Engineer: A tyrosine on one of the target's loops meets both the framework and CDR3 of our starting nanobody. The target is a LytR/AlgR family response regulator transcription factor from Arcicella.

Target sequence: MKNQKDSEREIVNVGVDKIEVSDIVMLQATINYTIIYMNNGKQYLSAKTIKSYETLCKKESFLRIHRSYIINSEYLTDYSFVNSYVILSNTMKASISRRCRNQFKMYYVQRKKRMATQK

Starting nanobody: QVQLVESGGGLVQTGDSLRLSCAASGRMSNVIFLGWFRQAPGKERELVAAINTRTGSPYYADFAKGRFTISRDNAKNMLYLRMSSLKPEDTAVYYCAAIEMTIGRTGIIITEYWGQGTQVTVSS

This is the structural model for those sequences.
């Protein structure tokens, strides 16, 4: 269930479509466009590069984990340390770059501590 | 695999309209977008417009908004781009593309299928 207040909603324009930032599961770069994956299973295609979406990482939940991936950690369900990827709530996988590996591991340990104290 | 064949390009004058067609064939089940890209001499290939194959929702690059219309005939597997108010800067090879998504071991694999391209030349 969604717990957001109206004042906390943020919108990103993708062409003529307006999408809620909180509904974004992840963004994936290709060479000349970006694919945006939503929690309802829809995808949006944008002519903008993933760099143009890095401002989302100012939000606590959004993490750039690869040159090709920005993920929303609110949808993070699992992490493979051995194979360096995450699993998101829509069962999608995203690779963690070598440069981000140690930082993400530290983040994930702290996230698990927060989840354990919140039960 | 997906095969794509474009047609409808040509030489036109500034202000003219032109309609491009793309016949798509092959296995389309994992294709999430059908679209048009263009490449002018000395420039990188860029997205013009695309349709989500599951929702029918179109996307347009900023330069295409208001001038270009993308559409699809699902029954015939045809993709169209109607271009109006053409400008010399629209001169390019236009490519039909299919964007396939599959789940790989560590991430999402995007596979792009391309047609051979059709030349559009807009004279001043």

Analyst: That is target Y33, numbering each chain sequentially rather than by an antibody scheme. Every structure and binding outcome here is computed, not measured.

Engineer: What does G104Y in CDR3 do?

Analyst: It gives a poorer predicted binder. The glycine grazes target K93, while the tyrosine finds no stable partner. Binder T106 also loses its packing on target Y85 and a backbone hydrogen bond to S95, so the ring may disturb the loop.

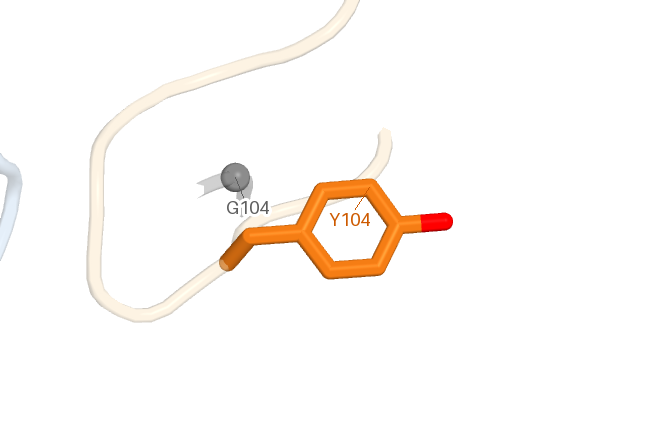
G104Y, with no target residue near enough to draw; close-ups show old side chains in gray, new ones in orange and target residues in blue. The close-ups each come from a single predicted structure, whose polar contacts are dashed; the text follows the consensus of the predictions, so the two can differ.

Engineer: And F33Y/I99Y/G107P, across CDR1 and CDR3?

Analyst: That scores far below the baseline, with no reliable docking. Originally, binder F33 rests on target I35, Q43, Y44 and L45, and binder I99 on target Y33. Added bulk or a stiffened loop could be responsible, but the swaps can't be separated.

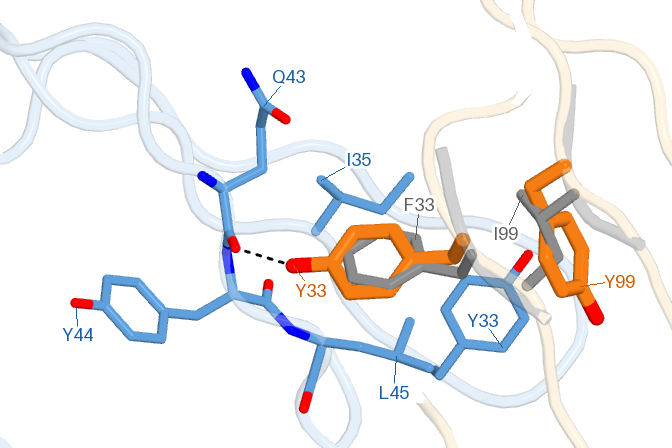
F33Y and I99Y beside target Y33, I35, Q43, Y44 and L45.

Engineer: What about Y59Q in CDR2?

Analyst: It scores about level with the baseline. The tyrosine covers target V14, G15, L45, S46 and A47 and hydrogen-bonds to A47's backbone. Glutamine trades all that for a hydrogen bond to target D17, which may compensate. The tyrosine stays.

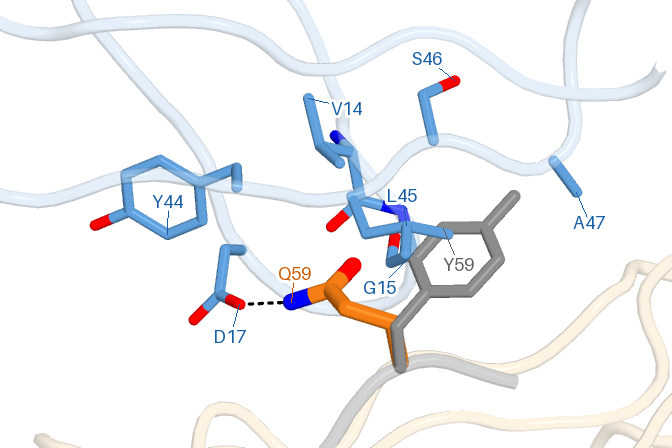
Y59Q among target V14, G15, D17, L45, S46 and A47.

Engineer: How does R105P in CDR3 fare?

Analyst: It is computed to be roughly neutral and isn't kept. Arginine and proline both hydrogen-bond to target K93 through their backbone, so the positive charge seems dispensable. Some packing disappears elsewhere at little apparent cost.

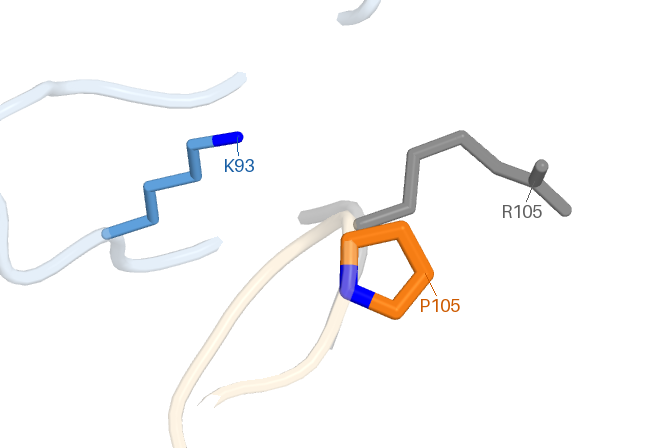
R105P next to target K93.

Engineer: And G107A, in the same loop?

Analyst: That is a better predicted binder and becomes the baseline. Glycine only skims target Y69, whereas alanine packs against it. Binder I103 now leans on target K93, and binder G104 and I108 gain backbone hydrogen bonds to that lysine. Alanine is less flexible than glycine, which may settle the loop.

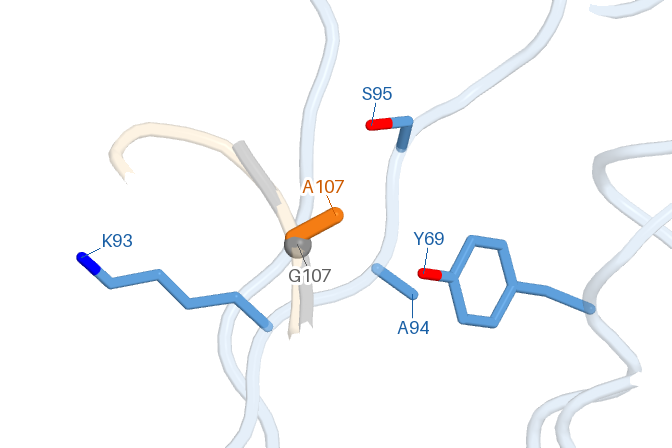
G107A with target Y69, K93, A94 and S95.

Engineer: What happens with F33N/I99E/G104A?

Analyst: The combination is computed to be highly unfavorable, and its placement is uncertain. Polar groups replace the hydrophobic binder side chains lying on target L45 and Y33, while alanine replaces a glycine bonded to target K93. Any of these could contribute.

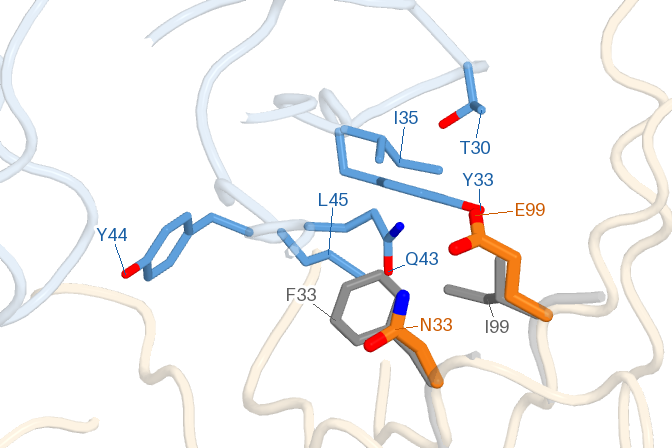
F33N and I99E, overlaid on the earlier pose, near target Y33, I35, Q43, Y44 and L45.

Engineer: And Y59K/T106F/I110S?

Analyst: It is a much poorer predicted binder, without a trustworthy pose. In the baseline, binder Y59 touches target V14 and L45, T106 sits against target Y85 and S95, and I110 covers target T30 and I35. Three patches change together, so no single swap takes the blame.

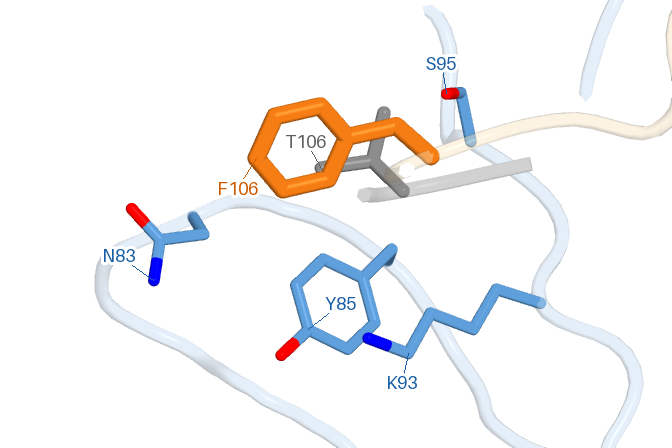
T106F near target N83, Y85, K93 and S95.

Engineer: What does F33Q do alone?

Analyst: It scores far below the baseline, and the model can't place the nanobody with confidence. A flexible amide replaces the ring lying on target Q43, Y44 and L45. That stretch of strand seems to need a broad nonpolar partner.

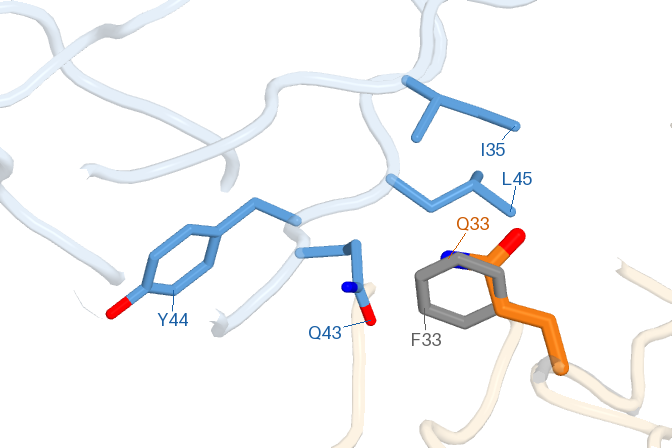
F33Q, overlaid on the earlier pose, beside target I35, Q43, Y44 and L45.

Engineer: How about I103K in CDR3?

Analyst: The swap is computed to be unfavorable. Isoleucine packs against target K93, but lysine merely brushes target T91, and binder G104 loses its hydrogen bond to K93. A lysine's hydrocarbon stem makes a good packing surface, whereas a second positive charge nearby may be repelled.

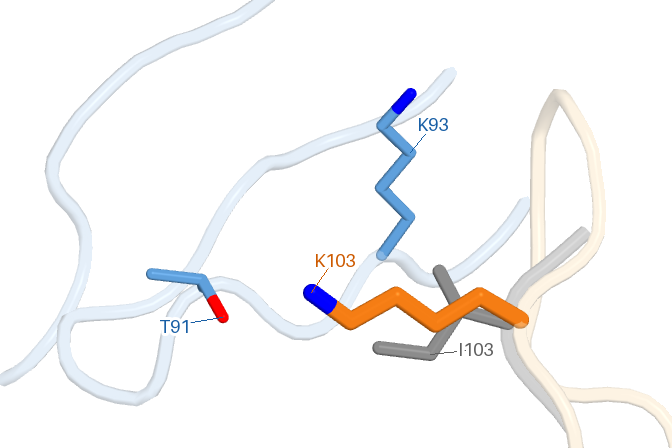
I103K with target T91 and K93.

Engineer: And F33L?

Analyst: That gives a far poorer predicted binder, with no dependable complex. Leucine is nonpolar, yet it doesn't replace the ring on target Q43, Y44 and L45. Together with the glutamine result, this suggests that phenylalanine's size and flat shape matter beyond its hydrophobicity.

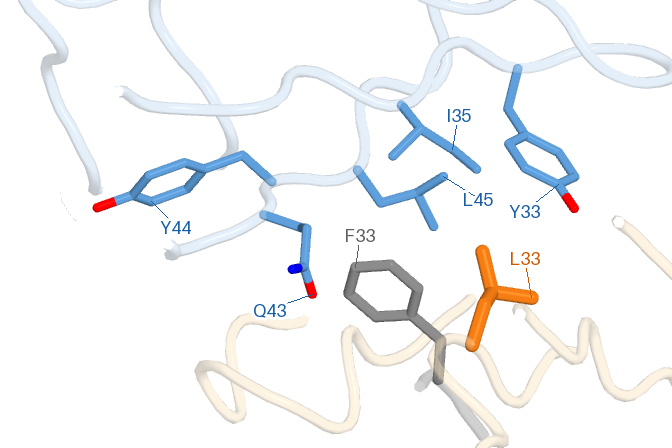
F33L near target Y33, I35, Q43, Y44 and L45.

Engineer: What comes of F33I/R54Q/I108K?

Analyst: This candidate scores well below the baseline, and its docking is unresolved. Binder R54, in CDR2, hardly reaches the target to begin with. The other swaps remove the CDR1 ring and put a charge where binder I108 nestles against target M26, Y37 and M92. Either might be enough.

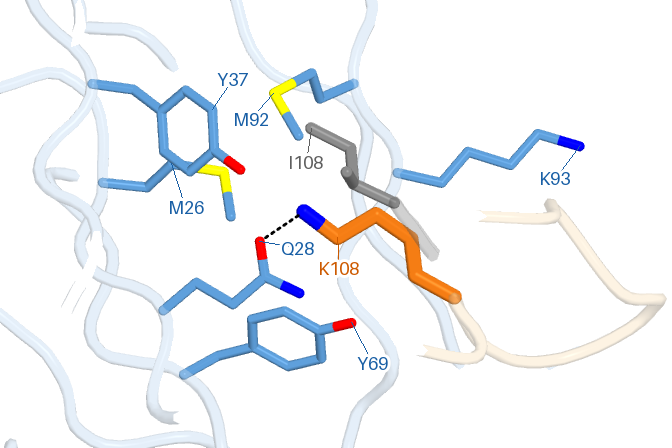
I108K among target M26, Q28, Y37, Y69, M92 and K93.

Engineer: And M101V/R105F/A107Q, all in CDR3?

Analyst: The set is computed to be favorable and is carried forward. Valine retreats from target Y37, where methionine packed. Phenylalanine keeps the backbone bond to target K93 and adds contact with N83. Glutamine turns packing on target Y69 into a hydrogen bond and reaches S95. Elsewhere, binder I32 meets target Q43 and binder S57 bonds to target D17. The credit belongs to the set.

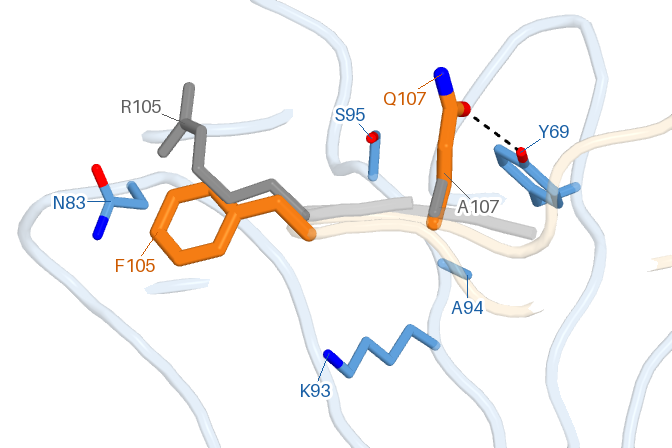
A107Q and R105F with target Y69, N83, K93, A94 and S95.

Engineer: What about I108T?

Analyst: It scores above the baseline and replaces it. Threonine keeps isoleucine's packing on target M26, Q28 and M92, though not Y37. Its hydroxyl bonds to the backbone of target K93, and its own backbone gains a bond to target Y69. Binder T106 and Q107 give up some hydrogen bonds, but a small branched residue that both packs and bonds apparently suits this spot.

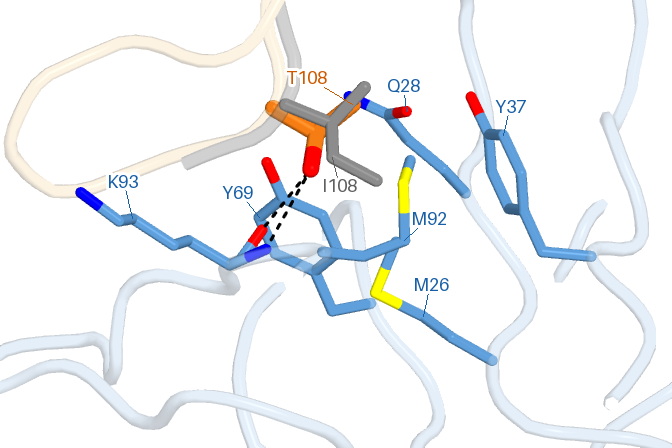
I108T among target M26, Q28, Y37, Y69, M92 and K93.

Engineer: How does I32T/F105W/Q107V do?

Analyst: It is a much poorer predicted binder. Binder position 32, in CDR1, still touches target Q43. Tryptophan keeps the bond to target K93 and packs on N83, and valine, like the glutamine in this baseline, only grazes target Y69. Binder T106 loses its backbone bond to target S95, but the contacts don't fully explain so large a drop.

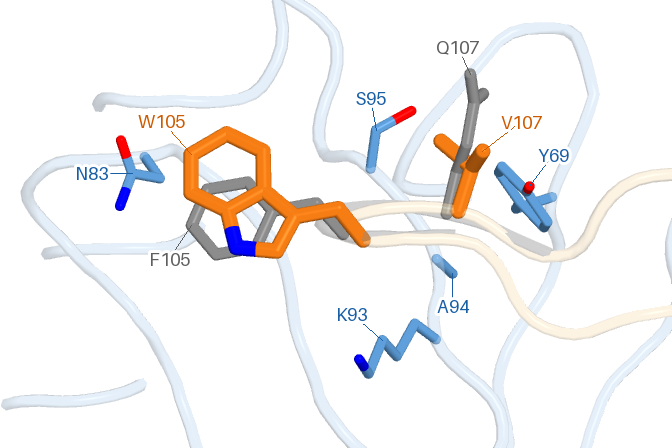
F105W and Q107V near target Y69, N83, K93, A94 and S95.

Engineer: And I32Q/G104L/F105T?

Analyst: Those are computed to be strongly unfavorable. Contact with target Q43 survives, but binder positions 104 and 105 both lose their backbone bonds to target K93, and T106 loses its bond to target S95. As with G104Y, replacing glycine may distort the loop, though this candidate doesn't isolate that effect.

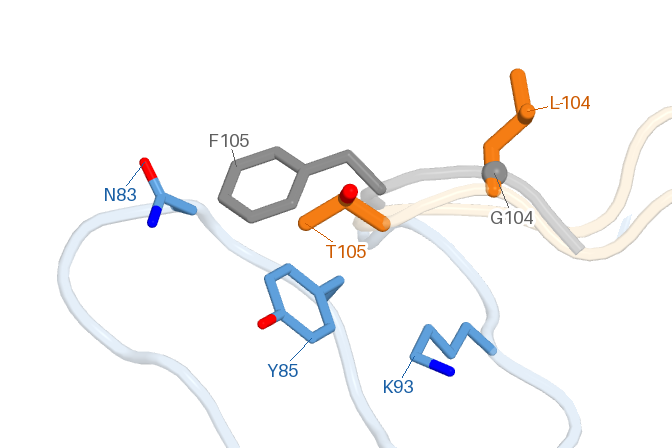
F105T and G104L beside target N83, Y85 and K93.

Engineer: What does I110T in CDR3 do?

Analyst: It scores below the baseline. Isoleucine fills the space against target Q28, T30 and I35, which threonine scarcely reaches. Binder T106 regains a backbone bond to target S95, apparently too little to compensate. Unlike at position 108, threonine gives up packing here without making a hydrogen bond of its own.

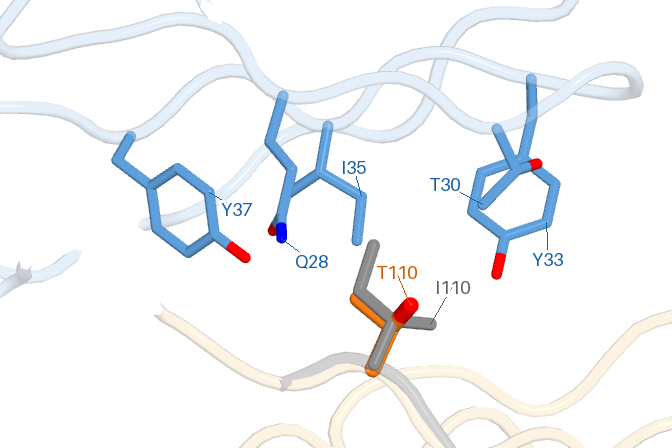
I110T with target Q28, T30, Y33, I35 and Y37.

Engineer: Which design comes out best overall?

Analyst: The one carrying M101V/R105F/G107Q/I108T relative to the start. It is a far better predicted binder, with a confidently modelled interface.

Final sequence: QVQLVESGGGLVQTGDSLRLSCAASGRMSNVIFLGWFRQAPGKERELVAAINTRTGSPYYADFAKGRFTISRDNAKNMLYLRMSSLKPEDTAVYYCAAIEVTIGFTQTIITEYWGQGTQVTVSS

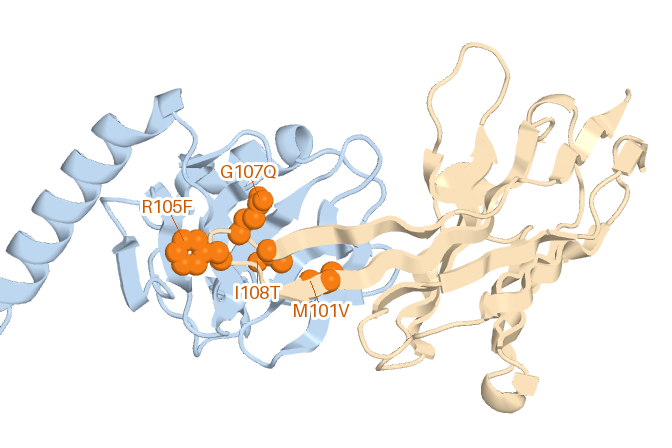
The whole final complex, with the target in pale blue, the binder in pale orange and side chains that differ from the start as orange spheres.

Engineer: So what does this target want from a binder?

Analyst: The predictions favor phenylalanine at binder position 33, lying across target I35 and Q43 through L45. They also favor a CDR3 whose backbone bonds to target K93 and S95, with glycine at 104 and threonine at 108. Nonpolar side chains suit binder position 103, against target M92 and K93, and position 110, against target Q28, T30 and I35. Binder F37, I99 and E112 surround target Y33, though none is tested alone.

Binder positions 59 and 105 tolerate some variation, and 107 does better with alanine than glycine, with glutamine there in the best design. The predictions argue against losing the ring at 33, adding positive charge at 103, putting bulk at 104 or trading the isoleucine at 110 for something small and polar.